# Substitutions in a nanobody against a bacterial YcfA family protein

The target is a bacterial YcfA family protein, with this sequence: MLQPLTLVVAKTFSGKEVVKILCRDFGFFVVSQKGSHVKLRKIVGRRTLTTVVPLHKELARGTIFGILELAEISEEDFKKFR

The starting nanobody, numbered sequentially along its chain: EVQLVESGGGLVQAGESLRLSCAASGSISGITQMGWYRQPPGKQREGVAAIYKNSETLYAESVKGRFAISKANAKNTVYLQMNSLRPEDTAVYYCKVFGKFDSYWGQGTQVTVSS

Every structure and binding outcome here comes from prediction, and none has been measured.

## N54S and L58V

With N54S and L58V in CDR2, binding is expected to decrease relative to the starting nanobody, which remains the working design, the best so far. Originally, binder N54 hydrogen-bonds to the backbone of target G45, and binder L58 packs against target R41 and I43. The mutant has no reliable placement on the target. Both side chains become shorter, so either could fall short of its partners.

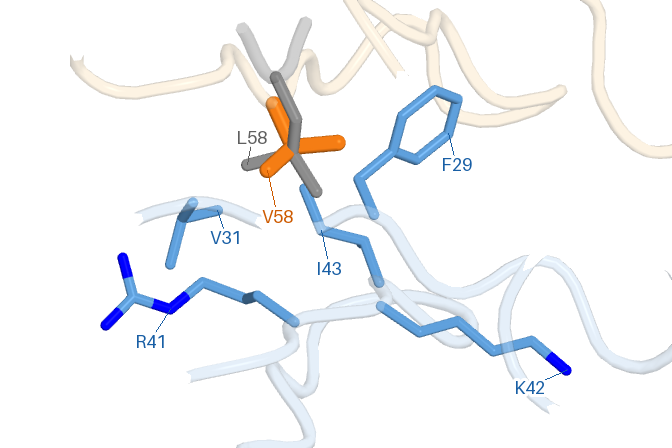
L58V near target F29, R41 and I43, with the old side chain gray, the new one orange and target residues blue. Here and below, any dashes link polar atoms that lie close in one sampled model; a bond that most other predictions lack is treated as absent in the text.

## T57A and L58V

Under T57A and L58V, also in CDR2, predicted binding is worse, and no convincing complex emerges. Binder T57 only grazes target I43, so alanine has little direct contact to lose. Suspicion falls on the valine shared with the previous mutant, which may not reach target R41 and I43 as leucine does, although it is never tested alone.

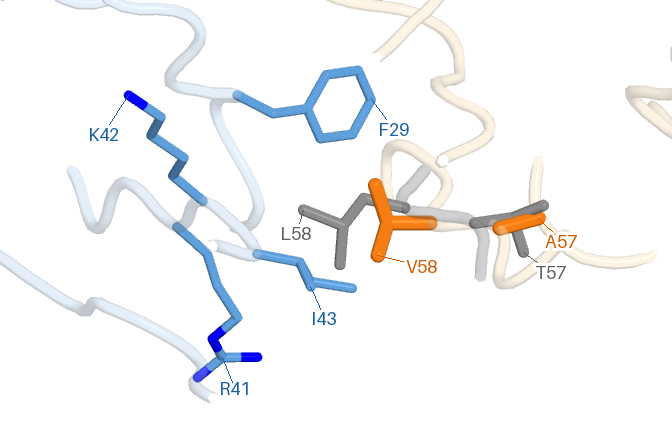
L58V and T57A beside target F29, R41, K42 and I43.

## A50K

The A50K mutant is predicted to perform worse than the working design. In CDR2, the methyl group of binder A50 rests against the ring of target F29; with lysine, the binding arrangement becomes uncertain. A long, charged side chain probably fits poorly in a close, nonpolar contact that alanine already satisfies.

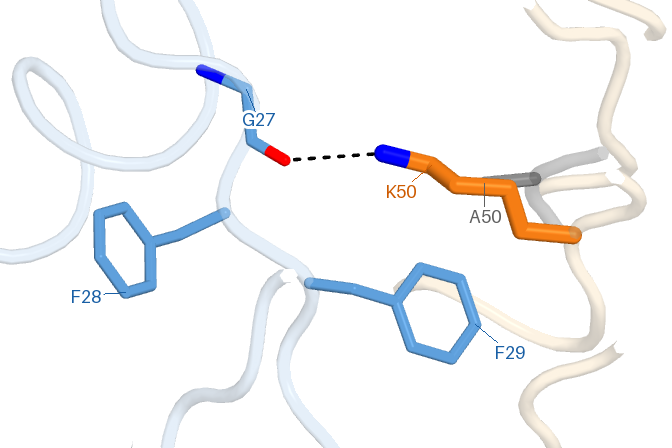
A50K beside target G27, F28 and F29.

## Y52I and N54Y

Modelled binding after Y52I and N54Y is weaker, with no dependable pose. These CDR2 substitutions remove the binder ring that lies against target I43 and the amide that bonds to the backbone of target G45. Isoleucine offers no flat aromatic face, and tyrosine may be too bulky beside that target loop, but their effects cannot be separated.

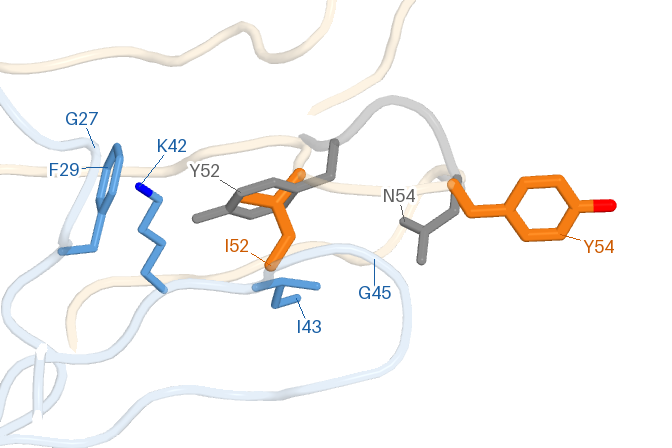
Y52I and N54Y, laid onto the earlier design's pose, near target G27, I43 and G45.

## Q33N and Y59K

With Q33N in CDR1 and Y59K in CDR2, predicted binding suffers. Binder Q33 only brushes target G27, binder Y59 only brushes target V31, and the mutant cannot be placed with confidence. Such light contacts do not explain the loss. One possibility is that these residues help shape the binder's own surface.

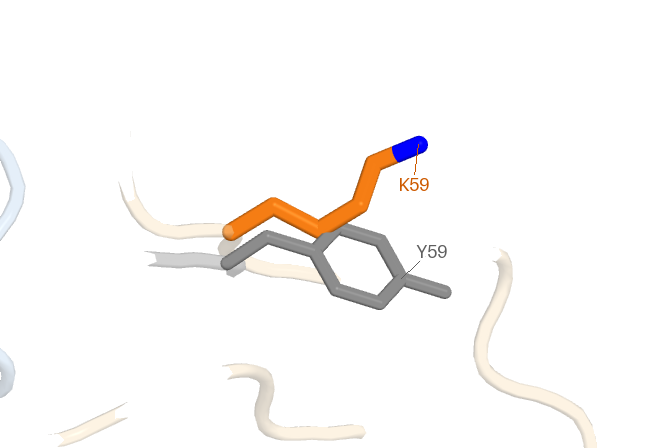
Y59K, with no target residue close enough to be drawn.

## L58I and F98P

Once L58I in CDR2 and F98P in CDR3 are introduced, binding is expected to decrease, and the pose is unresolved. Isoleucine keeps leucine's size but branches nearer the backbone, which may spoil the fit against target R41 and I43. Proline removes the binder ring covering target G27 and restricts the CDR3 backbone. Either could be responsible.

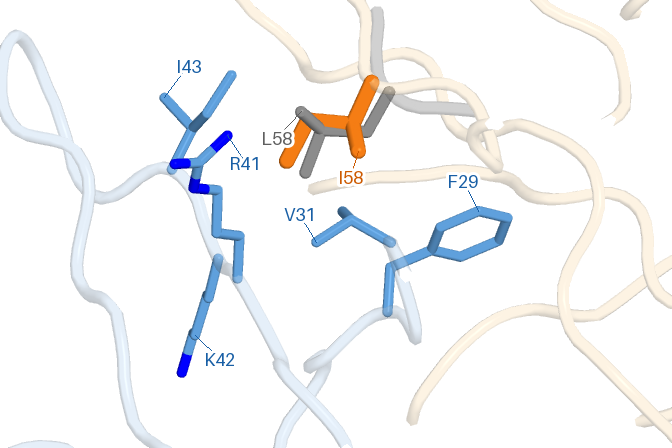
L58I beside target F29, V31, R41 and I43.

## E56G and T57A

Under E56G and T57A in CDR2, predicted binding is better, and both substitutions enter the working design. Binder E56 packs against target I43, whereas glycine hardly meets it, and position 57 remains a glancing contact. Meanwhile, binder Y52 gains a hydrogen bond to the backbone of target G27.

Removing a carboxylate from beside a hydrophobic residue, or loosening the loop, may let CDR2 settle more favorably. Neither substitution earns the credit alone, but the tolerance of T57A here strengthens the earlier suspicion of L58V.

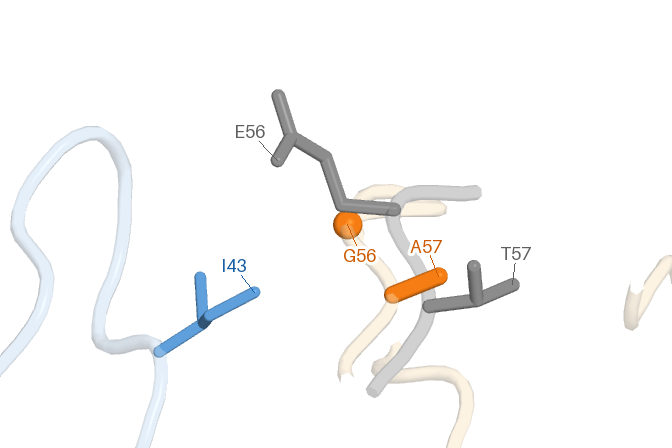
E56G and T57A beside target I43.

## N54Y and F98Y

The mutant carrying N54Y in CDR2 and F98Y in CDR3 is predicted to perform far worse than the working design, and it finds no credible pose. Binder N54 again gives up the amide that bonds to target G45. Binder F98 now packs against target C23 and R24, where an added hydroxyl could crowd the helix or be buried without a partner. Either tyrosine might account for the drop.

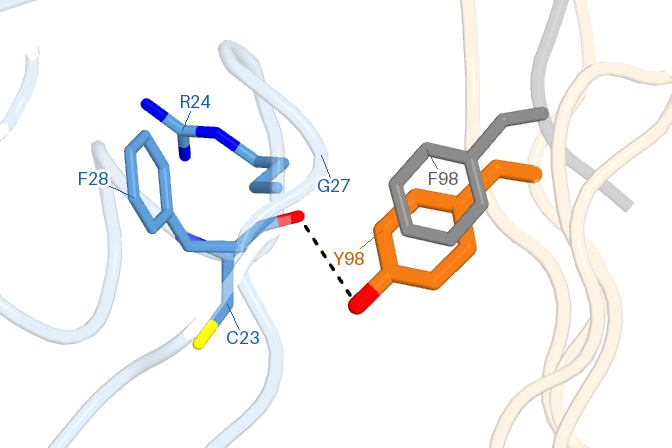
F98Y near target C23, R24, G27 and F28.

## N54S

Modelled binding after N54S alone is stronger, and serine joins the working design. Like asparagine, it hydrogen-bonds to the backbone of target G45, so the contacts do not explain the gain. A compact polar group may simply fit this loop comfortably. The same substitution fared worse when paired with L58V on the starting sequence, which shows why a paired result cannot condemn both members.

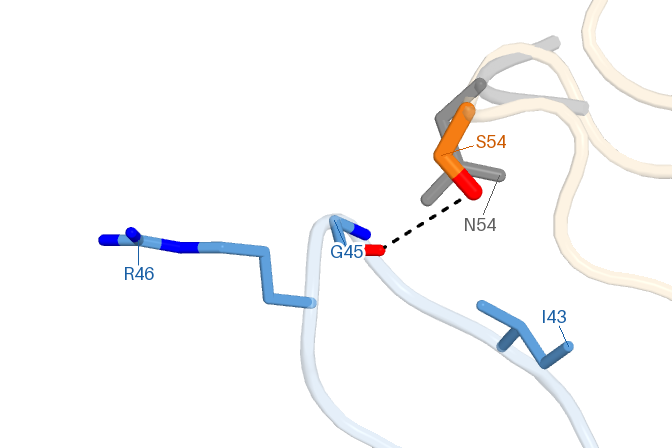
N54S near target I43, G45 and R46.

## L58I and Y59P

With L58I and Y59P in CDR2, predicted binding suffers greatly, and no trustworthy complex forms. In the working design, binder L58 nestles among target F29, R41, K42 and I43, while binder Y59 skims target F29 and V31. Isoleucine reshapes a well-surrounded side chain, and proline removes a backbone NH next to it. Poor packing and a distorted backbone are both plausible causes.

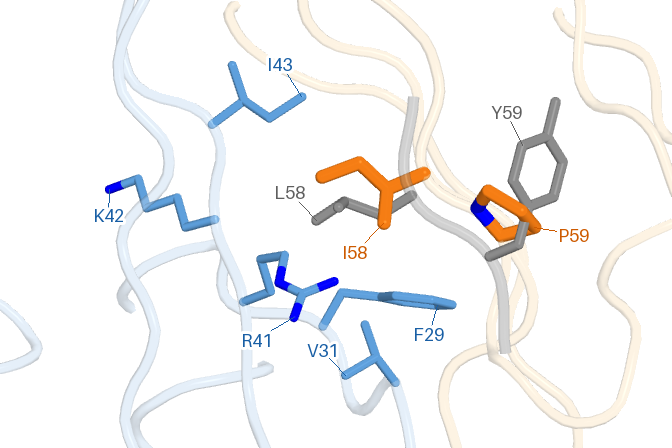
L58I and Y59P near target F29, V31, R41, K42 and I43.

## Y52L and K96V

Once Y52L in CDR2 and K96V in CDR3 are made, binding is expected to decrease sharply, with the pose left in doubt. Binder Y52 both bonds to the backbone of target G27 and packs against target K42 and I43. Leucine has neither its hydroxyl nor its broad ring. Binder K96 makes only marginal contact with target R24, so losing the tyrosine is the likelier cause, though this remains an inference.

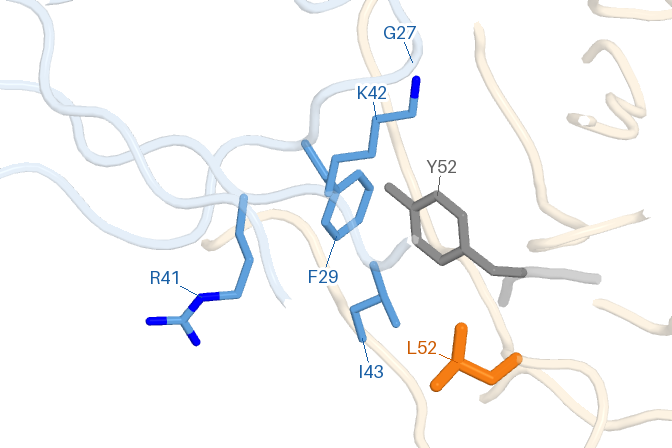
Y52L near target G27, F29, K42 and I43.

## G99R and F101S

Under G99R and F101S in CDR3, predicted binding is better, and both are carried forward. Neither original residue touches the target consistently, and neither does the new arginine, but binder S101 packs against target F81. Binder F98 gains contact with target D25 and F26, and binder K96 bonds to the backbone of target C23, while binder L58 loses contact with target K42.

The pattern suggests that CDR3 seats more closely on the target helix. This could follow from shedding a bulky ring, from replacing a flexible glycine, or from both.

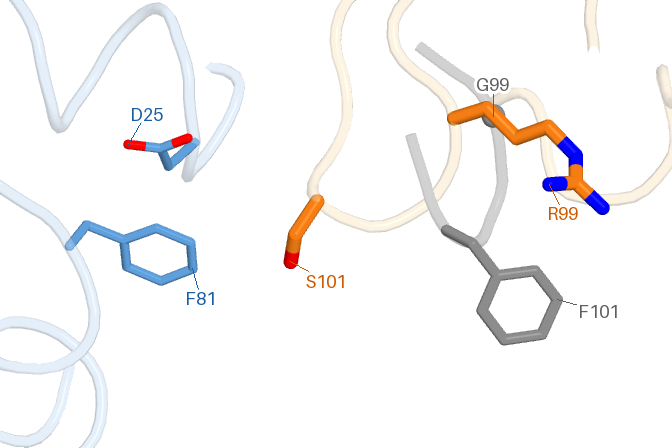
F101S and G99R near target D25 and F81, with the old binder laid onto the new pose.

## T32E and S103N

The mutant with T32E in CDR1 and S103N in CDR3 is predicted to outperform the working design, and replaces it. Binder position 32 has no lasting target contact before or after. Binder N103 keeps serine's hydrogen bond to the backbone of target R24 and also packs against that residue, while the bond from binder K96 to target C23 disappears. The larger amide offers a plausible explanation, but an indirect contribution from E32 cannot be excluded.

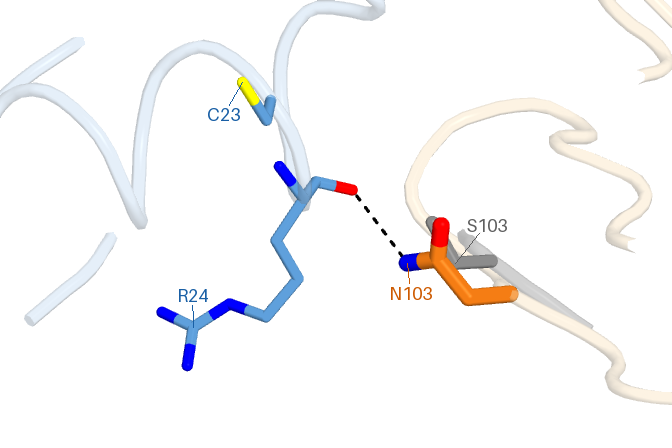
S103N beside target C23 and R24.

## K96F and N103Y

Modelled binding after K96F and N103Y in CDR3 is much weaker, and the binder has no well-defined placement. Binder K96 only grazes target C23, whereas binder N103 both bonds to and packs against target R24. Two aromatic rings may crowd this end of the helix, and tyrosine is unlikely to put its polar group where the amide sits.

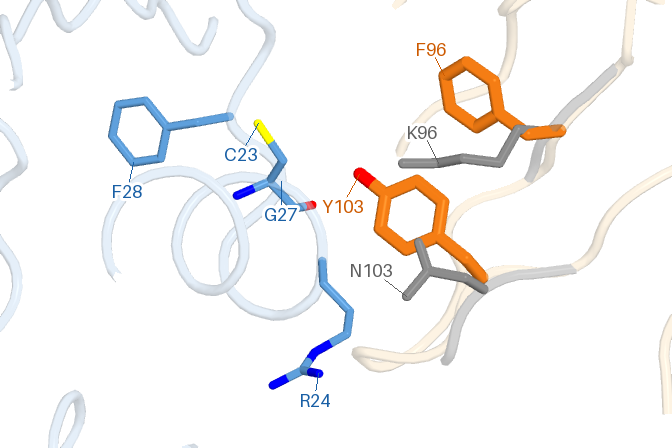
N103Y and K96F, laid onto the earlier design's pose, near target C23, R24 and G27.

## L58M

With L58M alone in CDR2, predicted binding suffers badly. Methionine keeps leucine's contacts with target F29, R41 and I43 and extends to target V31, and binder K96 regains its bond to target C23. However, binder framework residue Y37 no longer packs against target F29, and binder S54 loses both its hydrogen bond and its packing with target G45.

The longer side chain may shift the binder enough to disturb these other contacts. A residue can touch more of the target and still make the whole interface worse.

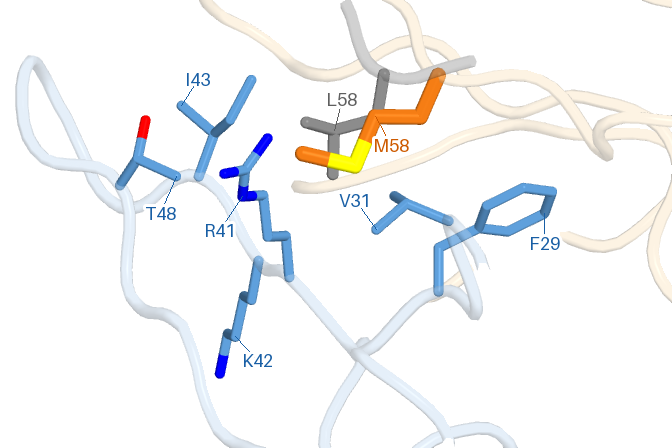
L58M among target F29, V31, R41 and I43.

## L58D and F98Y

Once L58D in CDR2 and F98Y in CDR3 are combined, binding is expected to fall steeply, and no pose is convincing. Aspartate puts a short, charged group where leucine packs against target F29, R41 and I43; the nearby arginine apparently does not rescue the pair. Tyrosine adds a hydroxyl to a binder ring fitted against target R24, D25, F26 and G27. F98Y has now appeared in two mutants with large predicted losses, but never alone.

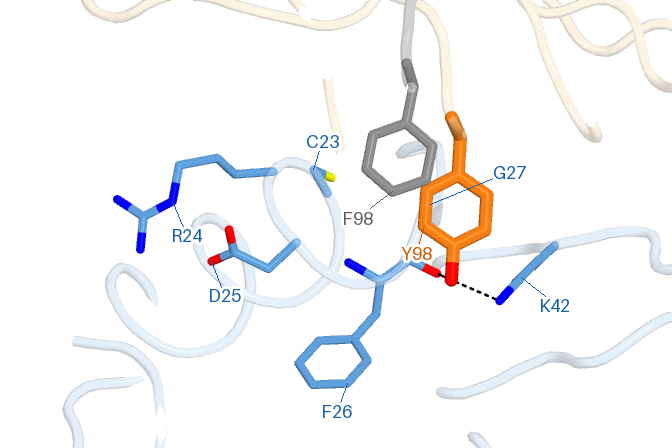
F98Y beside target R24, D25, F26 and G27.

## S54N and S101D

Under S54N in CDR2 and S101D in CDR3, predicted binding is about the same, so the working design is unchanged. Binder N54 preserves the hydrogen bond to target G45 but lacks serine's packing there. Binder D101 still packs against target F81 but loses serine's bond to the backbone of target D25. Both positions seem to tolerate these small polar alternatives, although opposing effects could be cancelling.

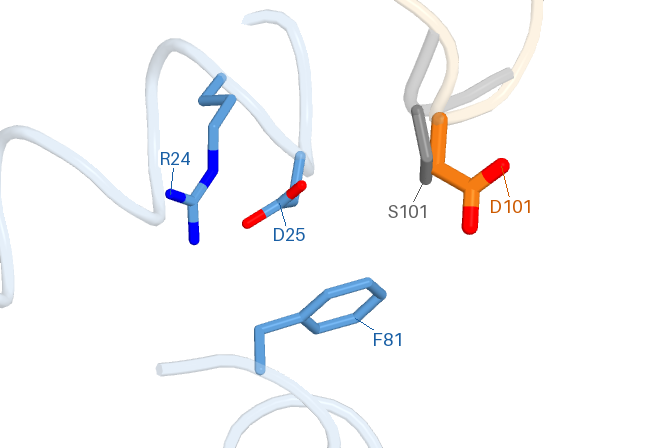
S101D near target R24, D25 and F81.

## What this target wants from a binder

The best design carries T32E, N54S, E56G, T57A, G99R, F101S and S103N. It has a confidently modelled interface and is predicted to bind far better than the starting nanobody.

Its sequence is: EVQLVESGGGLVQAGESLRLSCAASGSISGIEQMGWYRQPPGKQREGVAAIYKSSGALYAESVKGRFAISKANAKNTVYLQMNSLRPEDTAVYYCKVFRKSDNYWGQGTQVTVSS

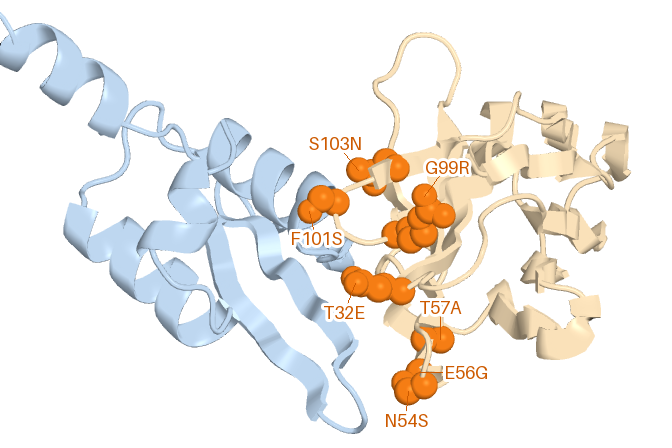
The whole final complex, with the target pale blue, the binder pale orange and the side chains that differ from the start as orange spheres.

The predictions favor closely fitted packing on the target strands bearing F29, R41 and I43. Binder Y37 and a small A50 meet F29, while L58 spans all three. Leucine is the preferred shape at 58: every mutant that changes it fares worse, although only methionine is tested alone. Binder Y52 supplies a ring against target K42 and I43, along with a hydrogen bond to G27.

The predictions also favor polar groups that reach the target's backbone. Binder Q33 bonds to target G27, S54 to G45, S101 to D25 and N103 to R24, while framework E61 pairs backbone to backbone with target V31. Small polar side chains suit positions 54, 101 and 103, and phenylalanine at 98 covers the target from R24 to G27. Glycine and alanine at 56 and 57 are favored as a pair; E32 and R99 arrive with improvements but have no demonstrated role of their own.

The clearest things to avoid, according to the predictions, are lysine at 50 and methionine at 58. Paired substitutions also caution against other replacements at 58, aliphatic residues at 52, proline at 59 or 98, and new aromatic bulk or an added ring hydroxyl at 54, 96, 98 or 103.